# Nanobody variants against a Lactobacillaceae phage tail protein

The nanobody covered a mixed surface on its target, a phage tail protein from Lactobacillaceae: a helical face bearing both hydrophobic and acidic side chains, a neighboring strand and the surrounding loops. All structures and rankings here were computed, and none was checked by experiment.

Target sequence: MTVKKATDKFEFGGLQLDLKLTGSSVLNIEKRLGKSMMSLFMSADGGMKLPPLNEMLIVLQGANQTHGITDDKIIKAFDKYYEAGNVPMDLFSVLTDLFQESGFFGKTDSASKTTTESEPTLDSEPANTDSKL

Starting nanobody: QVQLVESGGALVQPGGSLRLSCAASGFLVKFSPMRWYRQAPGKEREWVAGIKLLDGGTSYEDSVKGRFTISRDDARNTVYLQMNSLKPEDTAVYYCAKVRRLGDMGDLAYWGQGTQVTVSS

The two are predicted to dock like this:
């Protein structure tokens, strides 16, 4: 039947994360990964692959909007997440939810985005990087 | 928006077969863990079968192993449940579900309206 409540909040090993993929977050994540986010989750034959854990944690940290969540905190939170009985496949499912809900994989129909919902806008501050766009 | 529409439920005799379909929209089934659940009158909804993201691996509740098969058609964005050797205890409303792991209060599930399967002589 119905969806109860959609949220981009995620409790991860004792951290309360607020996840959102913005244009600037994707650019920063791809800089850290050294590759596109699409290539992270997809093999050349169109199937999915499980990325290395460190890459998934980079994506998780980079997508988080909560202030003060460092790489060290994310790593320690994964230890707690694992001790609670979760495995990397569970984190992978979280990330695919995030990517799908952000439109990163595209829509099931190939029609353009509708504007009847709140249309997402790029509102992130420019990253302070030396990237030459 | 996420929508799931189950179909294929019918009245069948014991020993019969039936194939359920779950047409999905608003997401791609190949990027989501998908499951079937069922709910008999007066009972709690129970998990029946699931299909995993990466290798397409399947899992089943013990009472349906060897009789039921979950499968996925990514081109049609549809999930199936093939049910063979049906028994009266399989009588239930069957639901397709997408599990959403992104949350702070545990997993959420998106459900369809369900399709009625009745096994009786």

Numbering runs sequentially along each chain and follows no antibody scheme. At the start, binder residues F31 in CDR1 and L53 and L54 in CDR2 rested on a hydrophobic patch around target M48 and F92. CDR3 reached the target's acidic D90, D97 and E101 and the strand at K9. Each variant carried one swap made on the baseline, the best design up to that point.

## R100H

The CDR3 swap R100H ranked worse than the starting design. Arginine had lain against target E101 and formed a salt bridge with it, whereas the histidine variant could not be placed confidently. Histidine is shorter and mostly neutral, so it probably could not maintain that pairing.

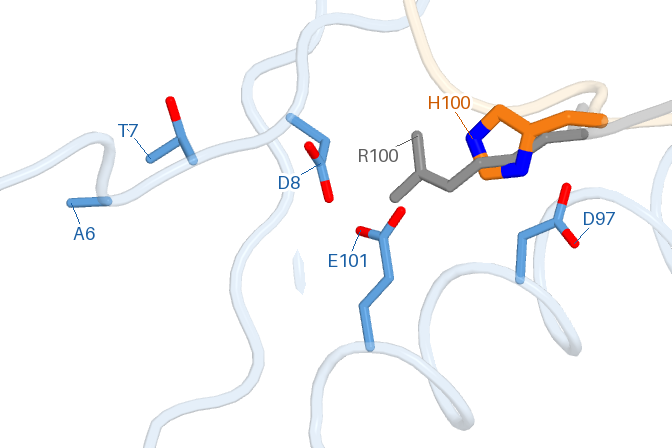
R100H, with the old side chain in gray, the new one in orange and target residues, including D8, D97 and E101, in blue. Throughout, dashed lines are the polar contacts of just the one model drawn; the text goes by what most predictions agree on, which may be fewer bonds.

## G103A

The calculation disfavored G103A in CDR3. Glycine had made a backbone-to-backbone hydrogen bond with target K9, and with alanine no reliable pose emerged. Even a methyl group may have crowded the strand or restricted the loop's shape.

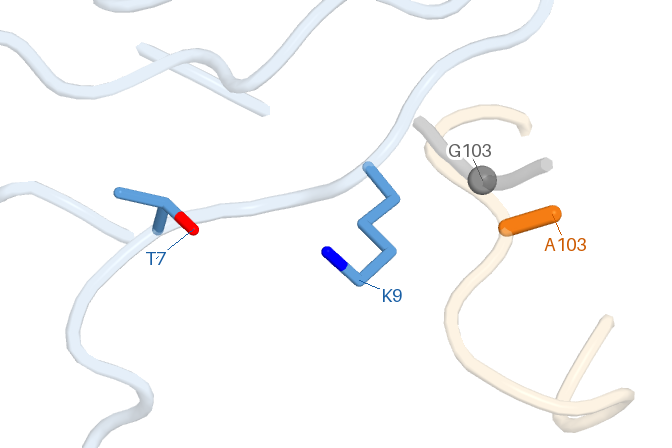
G103A beside target T7 and K9.

## K52D

K52D, a charge reversal in CDR2, ranked better and became the baseline. Lysine had made no consistent target contact, and aspartate only grazed target M89, so direct contacts explained little. The pose shifted: binder L53 gained packing on target M89 and binder L102 on target V94, while CDR1 gave up packing on target T108 and a hydrogen bond to Q100. The benefit may have come from this reseating.

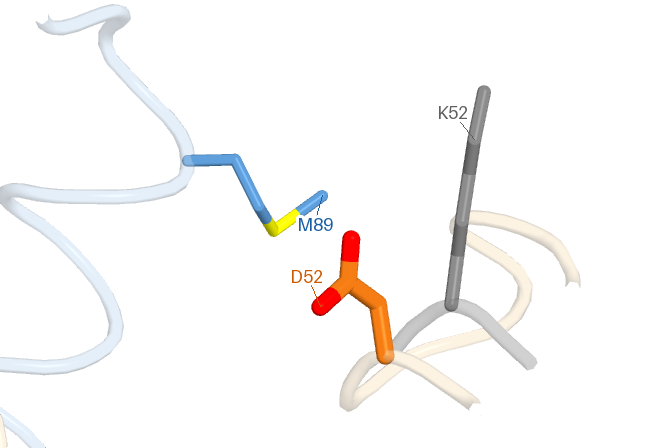
K52D near target M89.

## R101A

Trimming a CDR3 arginine with R101A gave a worse ranking. Alanine kept the backbone hydrogen bond to target D97 and packed against S93 and V94, but the salt bridge to D90 was gone. As the pose moved, binder L102 and D104 also lost packing, suggesting that the arginine helped position the loop.

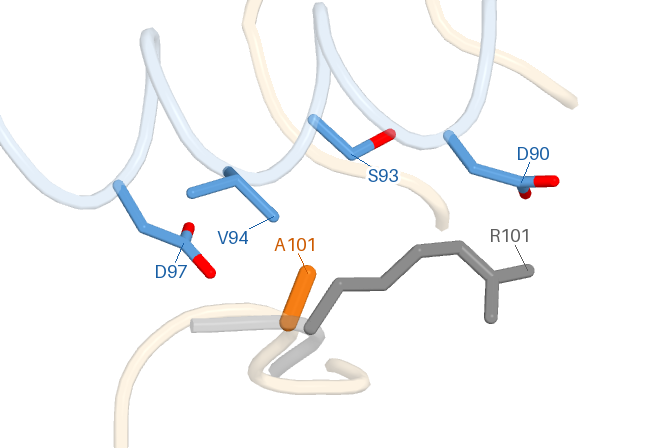
R101A with target D90, S93, V94 and D97.

## R100D

R100D ranked far worse. In this baseline, the CDR3 arginine formed salt bridges with target D8 and E101, and with aspartate the complex had no dependable pose. A negative charge facing those carboxylates probably turned attraction into repulsion.

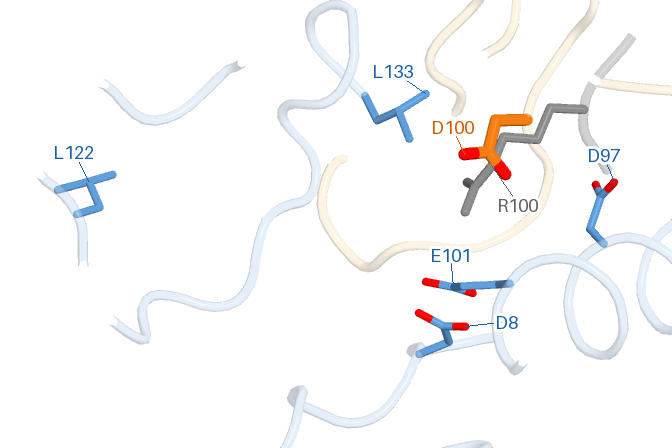
R100D with target residues including D8, D97 and E101.

## F31L

The calculation favored F31L in CDR1, and the swap joined K52D in the baseline. Phenylalanine had contacted target M48, T96, Q100 and F105. In a shifted pose, leucine sat against M48, F92 and T96 and retained the backbone hydrogen bond to T96, although binder R101 lost its packing on target D90. The smaller hydrophobic side chain may have fitted the patch more comfortably.

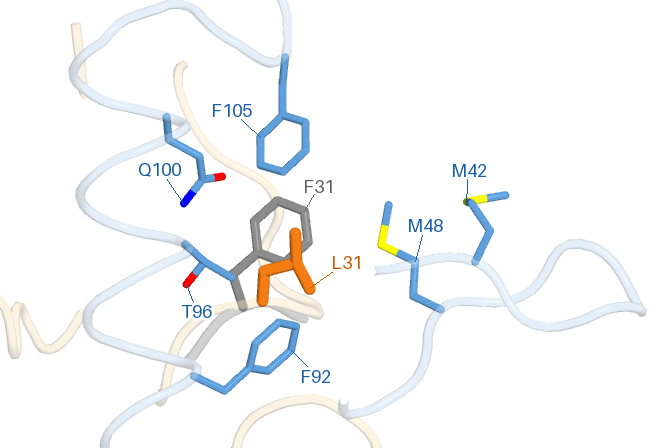
F31L among target M42, M48, F92, T96, Q100 and F105.

## A109H

A109H in CDR3 ranked about level with the baseline and was not carried forward. Alanine had just brushed target L122, while histidine made a backbone-to-backbone hydrogen bond with T121. The pose changed, adding packing at binder Q1 and R100 but removing contacts at R101 and L102. These changes appeared to cancel out.

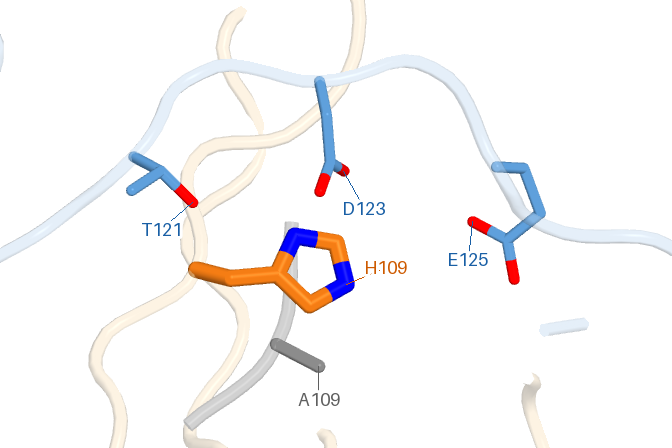
A109H alongside target T121, D123 and E125.

## G103I

G103I was strongly disfavored. The CDR3 glycine had lightly touched target K9, F10 and E11, and the isoleucine variant found no confident placement. Together with the milder setback from alanine, this suggested that there was little room for a side chain beside the strand.

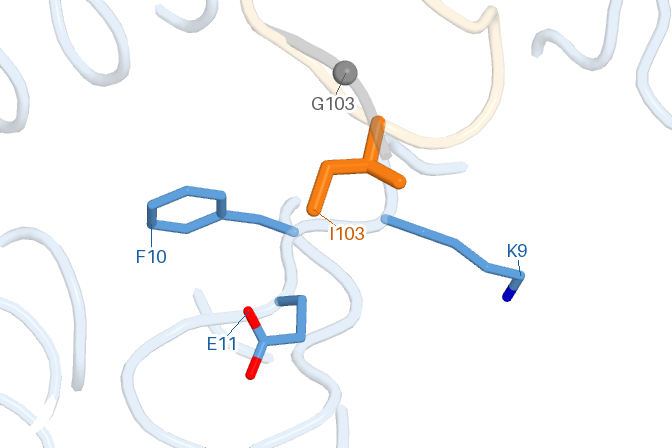
G103I next to target K9, F10 and E11.

## R101Y

With R101Y in CDR3, the design ranked far worse. Arginine had paired with target D90, packed against S93 and V94, and hydrogen-bonded to D97 through its backbone. Tyrosine yielded no reliable pose. Like alanine it lacked the positive charge, and its rigid ring may also have been hard to accommodate against the helix.

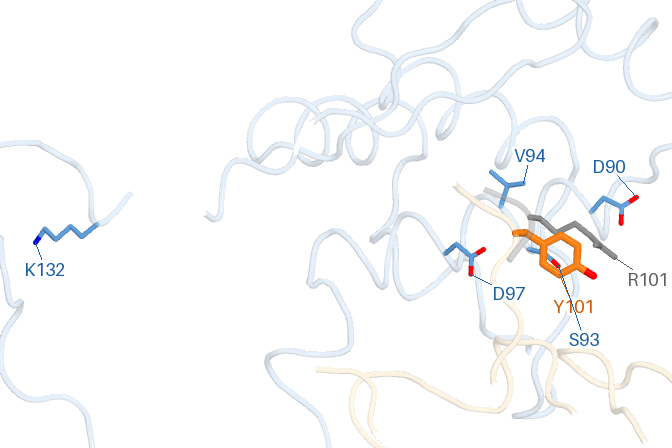
R101Y with target residues including D90, S93, V94 and D97.

## M105D

The CDR3 swap M105D ranked better and was added to K52D+F31L as the new baseline. Methionine had no stable partner on the target, whereas aspartate formed a salt bridge with target K4. Binder D107 also gained a backbone-to-backbone hydrogen bond with target E125. The new charge pair plausibly anchored this part of the loop.

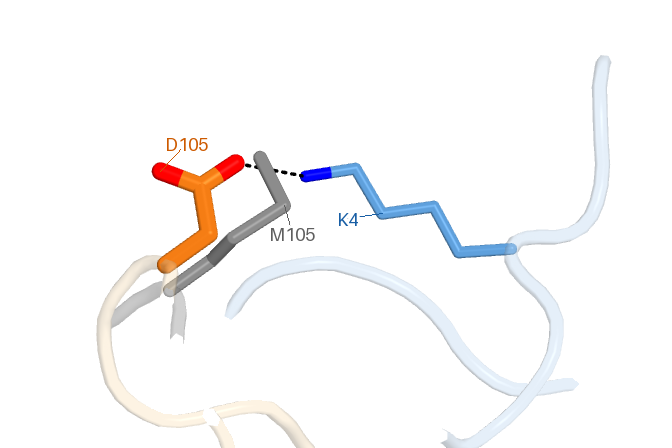
M105D and target K4.

## L31Q

The calculation heavily disfavored L31Q in CDR1. Leucine had nestled among target M48, F92, T96 and F105, and the glutamine variant could not be positioned with confidence. The two side chains are broadly similar in size, so the likely problem was a polar amide in a largely hydrophobic patch.

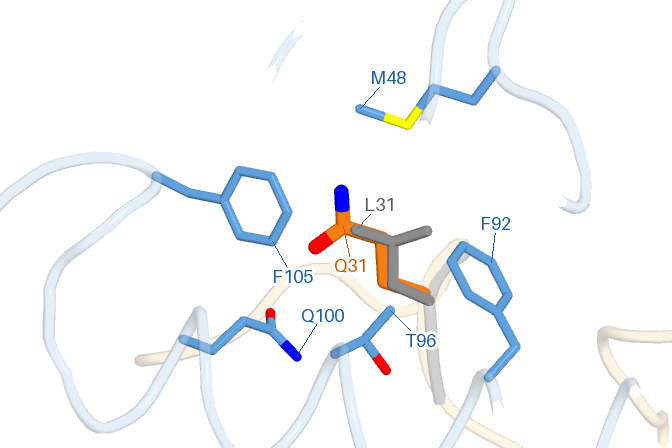
L31Q laid onto the earlier design's pose, with target M48, F92, T96, Q100 and F105.

## Y110K

Y110K, at the end of CDR3, ranked far worse. The tyrosine ring had rested on target P120 and L122, in a loop near the C-terminus, while lysine held no steady contact. In the altered pose, binder R35 lost its salt bridge to target E125, and binder Y37 and R100 lost packing on target P126 and A6, respectively. New CDR3 contacts with target D8 did not compensate. The ring probably helped hold the target's C-terminal segment against the nanobody.

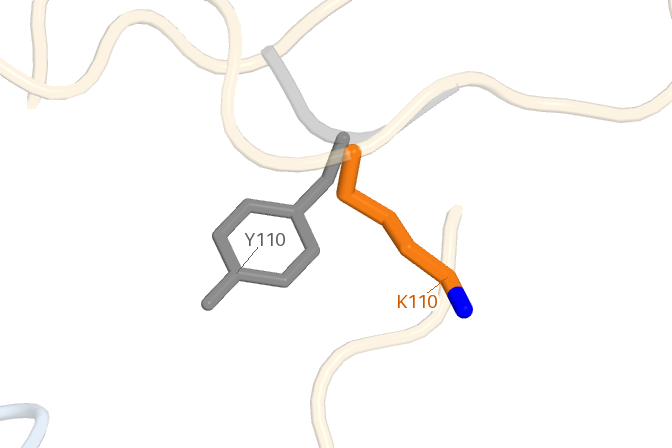
Y110K with the old binder laid onto the new pose and no target residue close enough to be drawn.

## L108H

L108H in CDR3 was disfavored by the calculation. Leucine had packed against target K4, L122, D123 and S124, touching both ends of the chain, but histidine found no lasting partner. The pose shifted with the same gains and losses elsewhere as in Y110K, suggesting that L108 and Y110 supported a shared arrangement that a polar ring suited poorly.

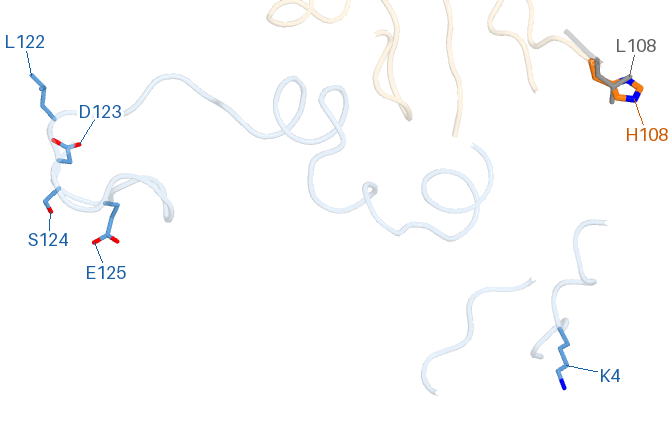
L108H with target K4, L122, D123, S124 and E125.

## R100T

A far worse ranking followed R100T. Here the CDR3 arginine had packed against target A6, hydrogen-bonded to the T7 backbone and paired with E101. Threonine offered only a hydrogen bond to target D97, and the shifted binder lost its salt bridges to target D90 and E125 and its Y37 packing on target P126. As with histidine and aspartate, the missing reach and positive charge were the likely cause.

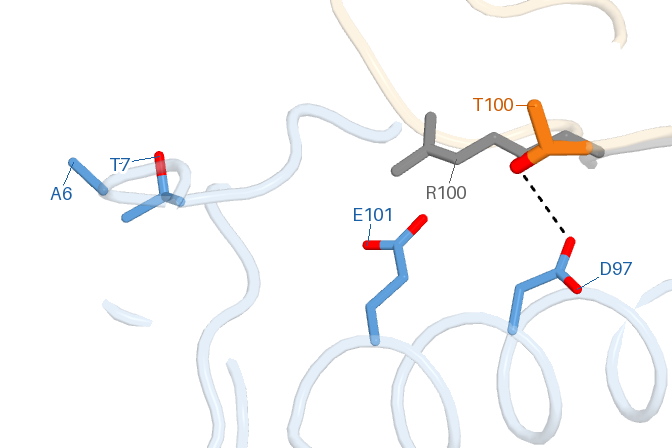
R100T with target A6, T7, D97 and E101.

## D107Y

D107Y in CDR3 ranked far worse than the baseline. Aspartate had shared a backbone hydrogen bond with target E125, despite their like charges. Tyrosine removed that repulsion and packed against E125, but its backbone bonded to target D123 instead. The pose moved, giving binder L102 and D104 backbone bonds to target E11 while putting the acidic D104 near that glutamate. Contacts with target A6, T7 and P126 were lost. The rearrangement apparently cost more than the local relief was worth.

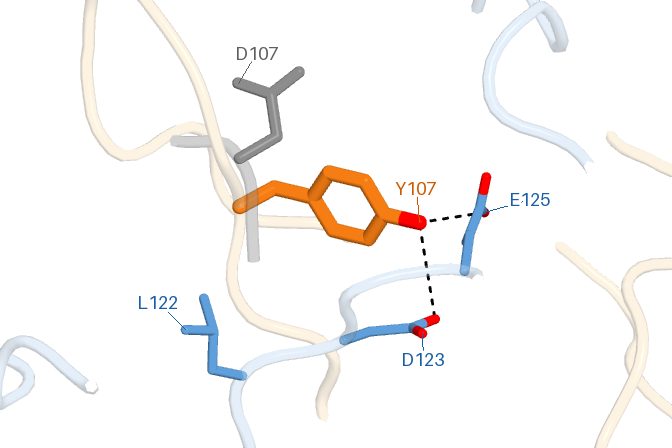
D107Y beside target L122, D123 and E125.

## K52D+F31L+M105D

The best design overall carried K52D+F31L+M105D. It ranked far better than the start, and its predicted interface was confident.

Final nanobody: QVQLVESGGALVQPGGSLRLSCAASGFLVKLSPMRWYRQAPGKEREWVAGIDLLDGGTSYEDSVKGRFTISRDDARNTVYLQMNSLKPEDTAVYYCAKVRRLGDDGDLAYWGQGTQVTVSS

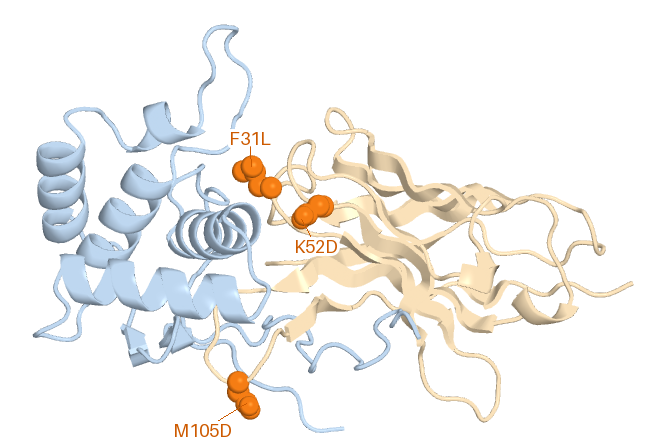
The final complex, with the target in pale blue, the binder in pale orange and the side chains of K52D+F31L+M105D as orange spheres.

## What the target wants from a binder

The predictions favored hydrophobic side chains on the patch around target M48 and F92, supplied by binder L31, L53 and L54. At position 31, leucine outranked both the larger phenylalanine and the polar glutamine. Aspartate was preferred to lysine at binder position 52, probably for indirect reasons.

The acidic helical face was best matched by long, positive side chains, with binder K98, R100 and R101 pairing with target D97, E101 and D90, respectively. Further along CDR3, L102 added hydrophobic packing, glycine was favored at 103 beside the target's strand, and aspartate at 105 opposite target K4. Binder D107, L108 and Y110 engaged the target's C-terminal segment through backbone bonding and nonpolar packing, supported by R35, Y37 and W111.

The calculation argued against replacing the arginines at binder positions 100 and 101, adding a side chain at 103, putting tyrosine at 107, or trading the packing residues at 31, 108 and 110 for more polar or charged ones.